# Nanobody edits against a Bacteroidales SprT-like domain-containing protein

The target is an SprT-like domain-containing protein from Bacteroidales.

Target sequence: MESRGTLTKSDLRRMHSEYNRMYFGGKLSMPEFGFICAKRPFGRYTRGRTTIISISAYRKGWSEGFLKDVLIHEMIHQYVYECMWGCRYSLIQHGLQFHYVRWLLKRRYGLRISGGPIF

Starting nanobody, numbered sequentially along the chain: QVQLVESGGGLVQAGGSLRLSCAVSGRTSSINAMGWFRQAPGKEREFVATIVWGAGLTLYADSVKGRFTISRDTAKNMVFLQMNSLKIEDTALYYCAVNTRRGDVILWLSKSYDYWGQGTQVTVSS

Predicted complex (target, then binder):
Amino acid sequence: MESRGTLTKSDLRRMHSEYNRMYFGGKLSMPEFGFICAKRPFGRYTRGRTTIISISAYRKGWSEGFLKDVLIHEMIHQYVYECMWGCRYSLIQHGLQFHYVRWLLKRRYGLRISGGPIF
Amino acid sequence: QVQLVESGGGLVQAGGSLRLSCAVSGRTSSINAMGWFRQAPGKEREFVATIVWGAGLTLYADSVKGRFTISRDTAKNMVFLQMNSLKIEDTALYYCAVNTRRGDVILWLSKSYDYWGQGTQVTVSS
């Protein structure tokens, strides 16, 4: 089945693993994946005993490029938390460290990742 | 506060098909997702398929993708599992489950589901 609205656990793990190797030096841990049962936000990164990256279940009309944007956006949060000292206790989700990593991805790989709070 | 009743199980030959149904009653306004899990004798309960109620997003276990189809009827508060190309290893007690809790849902984890049916037996013979 080739539906745009269908994902498997393997699909999400594969995408995360691929982007981790390509863009984050393989440094990110594999998270659990959750689903947001609302149209907004498009994604969420949850810190805690278990790291969770969630995406909106309301994905009708999403391109692969948009899903990549959402997932990498959350992986920037993951990178700031897991790999950058001093951010583990910050309540500022889209602060300087987030935008620095976002800028690096653009400079090094040409990625244009959305920086807004709904991603 | 939510009751689930499965039906449609039975005995079928390998390669055959069955359609499971699950009717939901009670306080159904908070349903976020409904899914199917199965448990074979001596094994842990495993994820089969789930559907997000409002969005219609479906998620399948790798072992059933392409063979099983989950669907819903939101007007009747029913969820269905069409099982095609059945294999002997599909033999199990099949449970319907629903998530009504707030927050993000890890759809393949049984802990995400707060109400469960009694199960319907599916037996696949050679």

The structures here are computed, and every effect on binding is a prediction rather than a measurement.

## CDR3 and CDR2 around the target's Phe35

What do G103D and L107W do to the starting design? Computed binding goes down sharply. In CDR3, Gly103 has no lasting contact, while Leu107 rests on the target's Phe35. The variant has no reliable placement, so its contacts are unknown, though added bulk may crowd this spot.

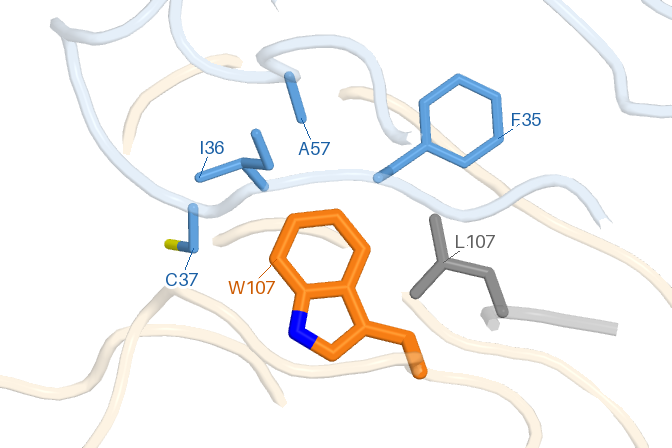
L107W near the target's Phe35, Ile36 and Cys37, with the old side chain gray, the new one orange and target residues blue. Each close-up shows one of several predicted models, with close polar atoms joined by dashes; the text goes by what most predictions agree on, which may be fewer bonds.

How do A55W and D104S fare? The predicted effect is strongly negative. Ala55 in CDR2 lies against the target's Ala57 and Tyr58, and Asp104 in CDR3 forms a salt bridge with its Arg44 and a hydrogen bond to its Ser54. Serine gives up the charge and tryptophan needs far more room. Either could explain the uncertain pose.

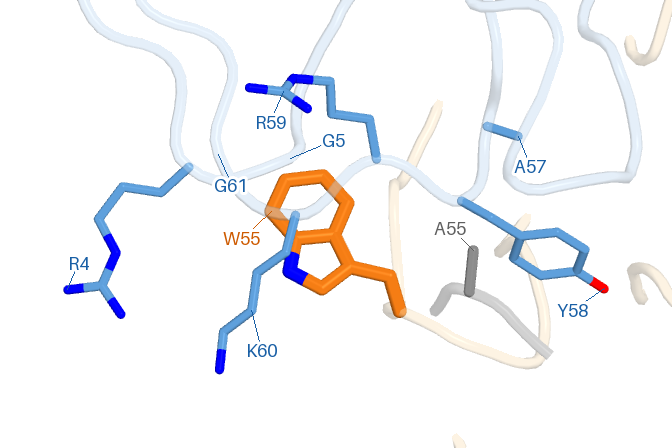
A55W near the target's Ala57, Tyr58 and Arg59.

What follows from L57V and I106V? The variant is expected to be a much weaker binder. Leu57 in CDR2 touches the target's Gly5, Phe35 and Ala57, and Ile106 in CDR3 meets its Glu32 and Ile52. Valine is still hydrophobic but may fall short of these surfaces, although no dependable structure confirms this.

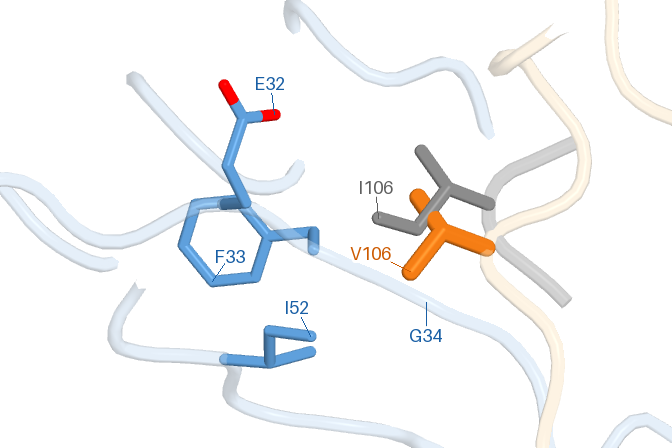
I106V near the target's Glu32 and Ile52.

What about G54D, L57P and W108I? Together they are predicted to be highly deleterious, leaving the pose unresolved. Gly54 in CDR2 only grazes the target's Tyr58, but Trp108 in CDR3 covers its Lys9 and Phe33. Isoleucine lacks that broad ring, and proline may distort CDR2.

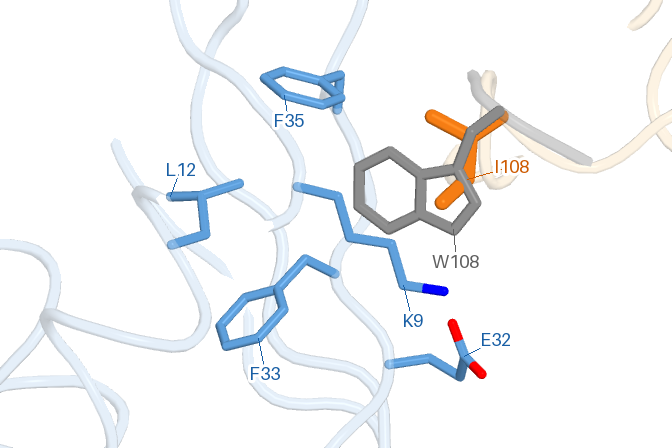
W108I, overlaid on the earlier pose, near the target's Lys9 and Phe33.

## CDR3's contacts with the target's strands, and the other loops

What happens with T58N, D104K and V105L? Computed binding goes down. Lys104 leaves the target's Arg44 and Ser54 to lie against Ile36 and hydrogen-bond to Thr46. Leu105 keeps the backbone hydrogen bond to the target's Phe35 and adds Cys37, while Asn58, like threonine, only brushes target residues 5–7.

Elsewhere, the binder's Val52, Leu59 and Tyr60 gain contacts and its Ala55 loses one. The lost salt bridge plausibly outweighs the gains, but no edit is tested alone.

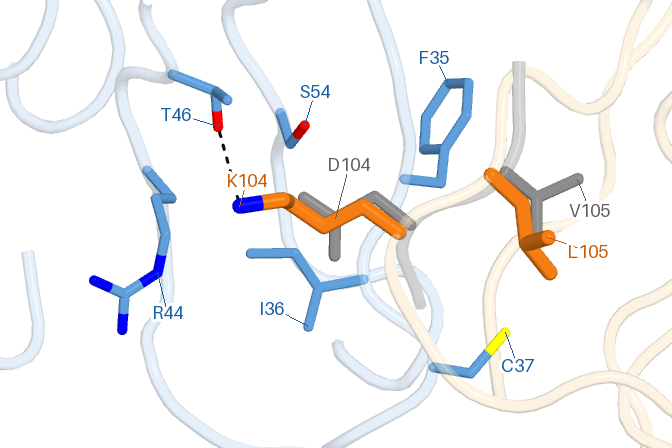
D104K and V105L near the target's Phe35, Cys37, Arg44, Thr46 and Ser54.

How do T58N, L59Y and I106G compare with the current lead, still the starting design? Their predicted effect is very negative, and no trustworthy complex emerges. Leu59 in CDR2 normally touches the target's Thr8, where tyrosine may fit poorly. Glycine at 106 removes the side chain that meets the target's Ile52.

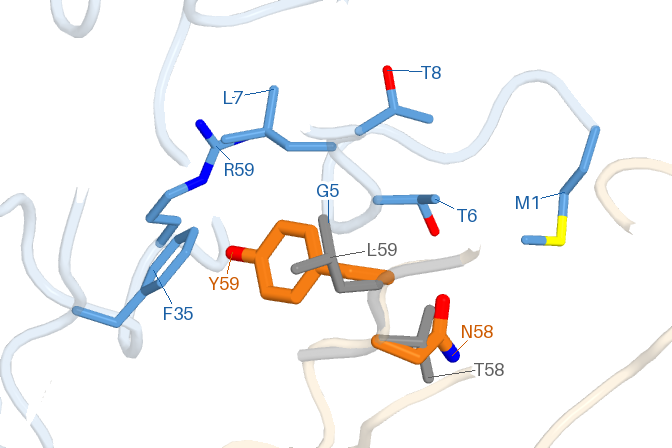
L59Y and T58N, overlaid on the earlier pose, near the target's Thr6, Leu7 and Thr8.

What comes of N32D, G54K and L107D? Computed binding drops steeply. Asn32 in CDR1 and Gly54 just skim the target's Cys37 and Tyr58, respectively. All three edits add charge, which could be especially costly where Leu107 meets the target's hydrophobic Phe35. The pose is too uncertain to tell.

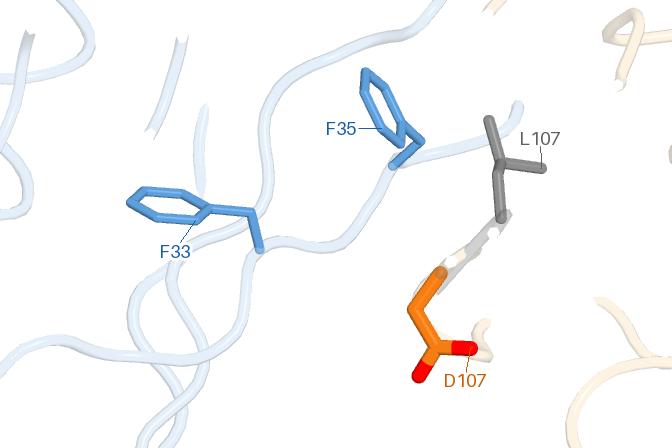
L107D, overlaid on the earlier pose, near the target's Phe33 and Phe35.

How does the binder respond to A55V, D104G and L107Y? It is expected to bind far more weakly and has no settled position. Glycine cannot pair with the target's Arg44, and the other edits enlarge side chains already touching the target. None of this trial's edits or earlier ones carries forward.

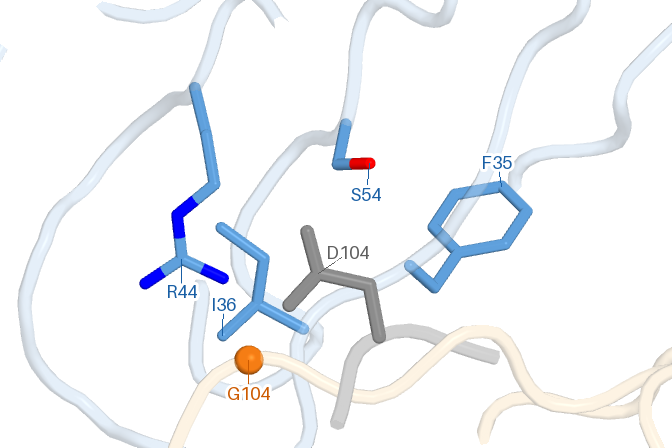
D104G near the target's Arg44 and Ser54.

## CDR2 and the target's Ala57–Tyr58 loop

What do V52F and G56D do? They are predicted to be beneficial, and this variant becomes the current lead. In CDR2, Val52 reaches only the target's Ala57, whereas Phe52 spans Phe35, Cys37, Ala57 and Tyr58. Asp56 touches the target's Arg4, where glycine had no stable contact.

The binder's Leu57 also gains the target's Leu7 and Trp62, and Asn32 gains a backbone hydrogen bond to the target's Tyr58. The binder's Ala55 and Leu59 lose the target's Ala57 and Thr8, respectively. An aromatic ring filling a hydrophobic patch is a plausible explanation, but the two edits share the credit.

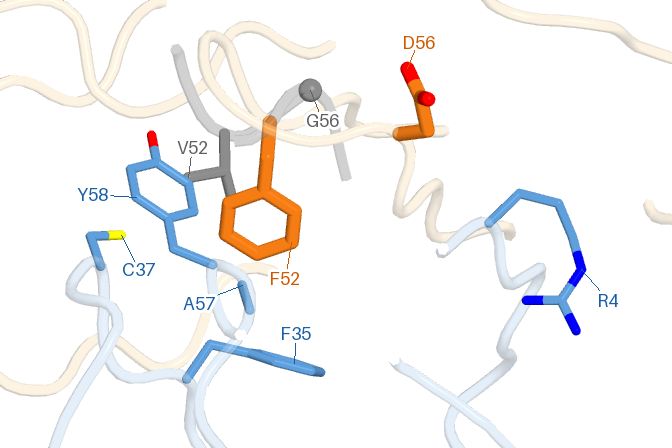
V52F and G56D near the target's Arg4, Phe35, Cys37, Ala57 and Tyr58.

How do L57K and D104N fare on this lead? Computed binding falls a long way, with no credible pose. Leu57 now sits among the target's Gly5, Leu7, Phe35, Ala57 and Trp62, a largely nonpolar setting that probably suits lysine badly. Asparagine resembles Asp104 in shape but lacks its charge for the target's Arg44.

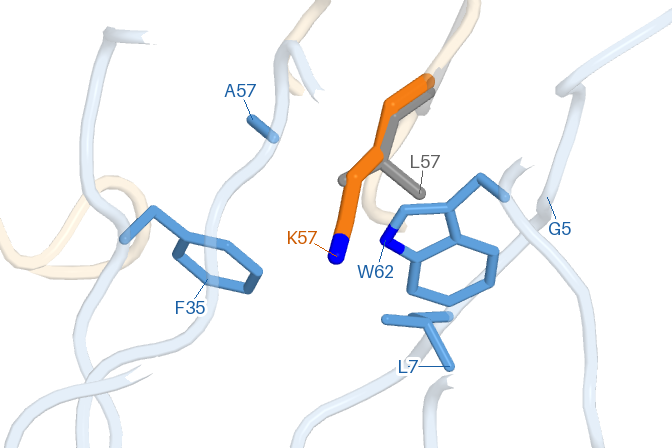
L57K, overlaid on the earlier pose, near the target's Leu7, Phe35 and Trp62.

What results from A55L, L57T and I106W? They are predicted to be strongly deleterious, and the new contacts cannot be read reliably. Threonine offers less hydrophobic surface than Leu57. The larger residues at 55 and 106 may crowd the target's Tyr58 and Ile52.

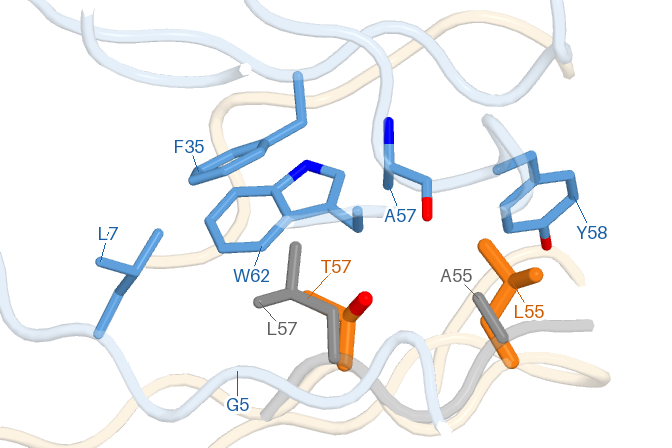
L57T and A55L, overlaid on the earlier pose, near the target's Phe35, Tyr58 and Trp62.

What about F52L and G103I? A much weaker binder is expected, with its placement in doubt. Leucine may not cover the patch that Phe52 spans. Gly103 lies just within reach of the target's Phe35 and Cys37, so isoleucine may have no room.

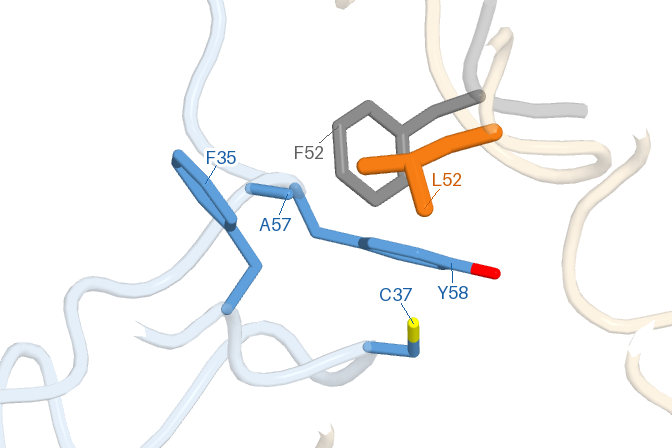
F52L near the target's Phe35, Cys37, Ala57 and Tyr58.

How do F52I, I106M and W108N turn out? The predicted effect is heavily negative, without a dependable pose. Trp108 in the current lead touches the target's Thr8, Lys9, Leu12 and Phe35 and hydrogen-bonds to the Phe33 backbone. Asparagine probably cannot replace so much surface, but Phe52's ring and Ile106's branched shape are lost too.

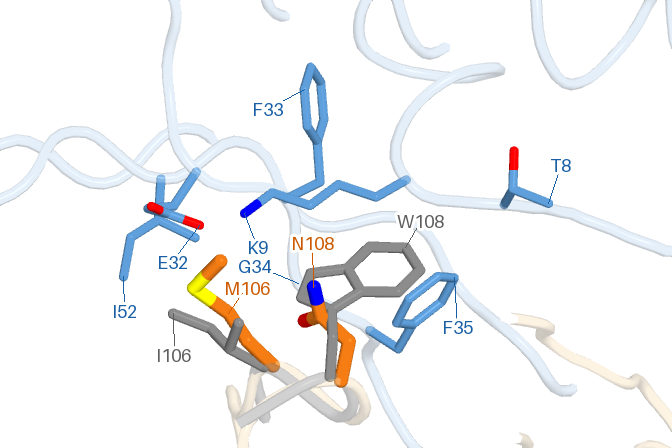
W108N and I106M, overlaid on the earlier pose, near the target's Lys9, Phe33, Phe35 and Ile52.

## CDR2 and the target's N-terminal strand

What do A55G, T58S and L109G do? Computed binding goes up, and all three join the current lead. Gly55 only brushes the target's Ala57 and Tyr58, whereas alanine rested on Tyr58. Ser58 keeps the backbone pairing with the target's Gly5 and Leu7 but loses threonine's additional hydrogen bonds to Gly5 and Thr6. Position 109 in CDR3 makes no persistent contact either way. These contacts do not explain the gain.

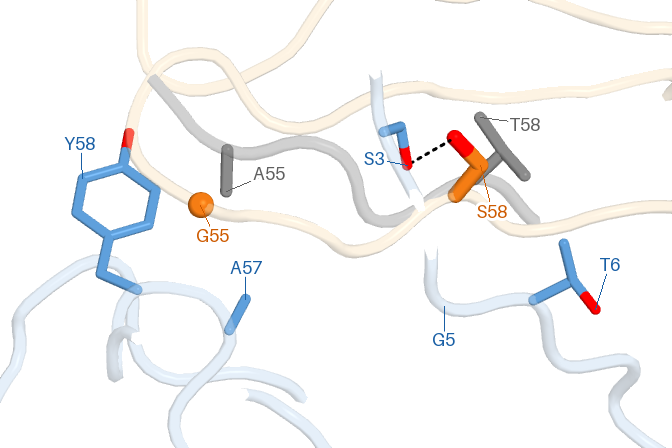
T58S and A55G near the target's Gly5, Thr6, Ala57 and Tyr58.

What follows from D56H, S58T and L59F? Their predicted effect is sharply negative, so none is kept. His56 loses Asp56's backbone hydrogen bond to the target's Gly5, and Thr58 pairs with Leu7 but no longer Gly5. Phe59 touches the target's Leu7 as well as Phe35.

In CDR3, Leu107 and Trp108 pick up the target's Phe35 and Phe33, respectively, but Val105 stops packing against Phe35, and Trp108 leaves Thr8 and Leu12. Looser strand pairing may contribute to the drop. Threonine alone is an unlikely cause, since it paired with Gly5 in the previous lead.

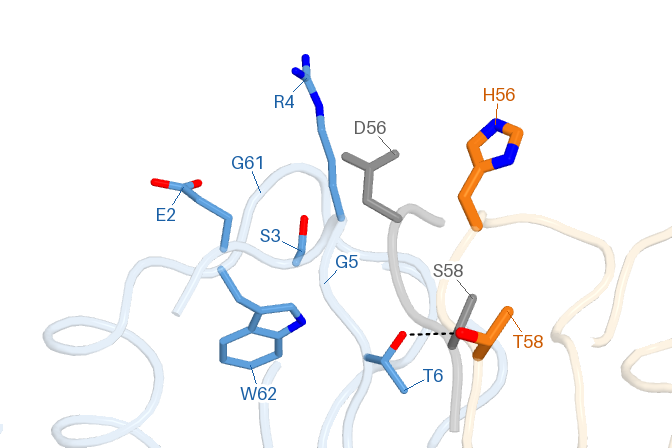
S58T and D56H near the target's Arg4, Gly5 and Thr6.

## The whole interface

The best design carries V52F, A55G, G56D, T58S and L109G. It has a confidently modeled interface and is expected to be a much stronger binder than the start.

Its sequence is: QVQLVESGGGLVQAGGSLRLSCAVSGRTSSINAMGWFRQAPGKEREFVATIFWGGDLSLYADSVKGRFTISRDTAKNMVFLQMNSLKIEDTALYYCAVNTRRGDVILWGSKSYDYWGQGTQVTVSS

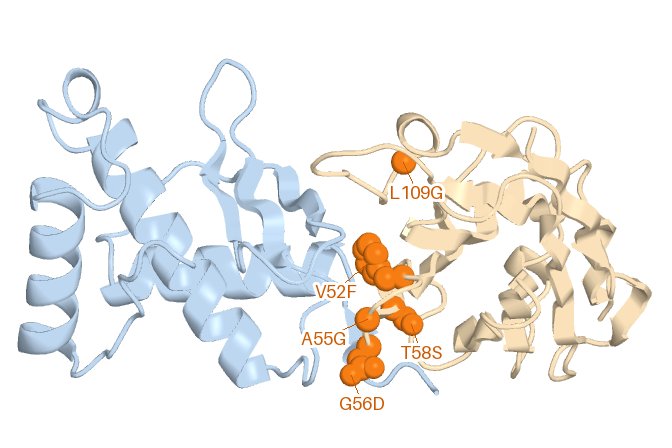
The final complex, with the target pale blue, the binder pale orange and side chains that differ from the start as orange spheres.

The predictions favor hydrophobic cover around the target's Phe35: an aromatic ring at binder position 52, leucine at 57 and 59, and tryptophan at 108. In CDR3 they also favor isoleucine at 106 against the target's Ile52 and aspartate at 104 against its Arg44 and Ser54.

Backbone pairing supports these side chains. The binder's Asp56, Ser58 and Tyr60 run along the target's Gly5–Leu7, and its Val105 pairs with the target's Phe35. In the framework, Asp62 hydrogen-bonds to the target's Thr8 and Ser10, and Lys65 forms a salt bridge with its Asp11.

Because edits always came in groups, position-by-position rules remain inferences. The predictions favor small residues at binder positions 54, 55 and 103. They argue against removing the negative charge at 104, shrinking the side chains at 52 or 108, swapping out Leu57, Ile106 or Leu107, and loosening the pairing with the target's Gly5.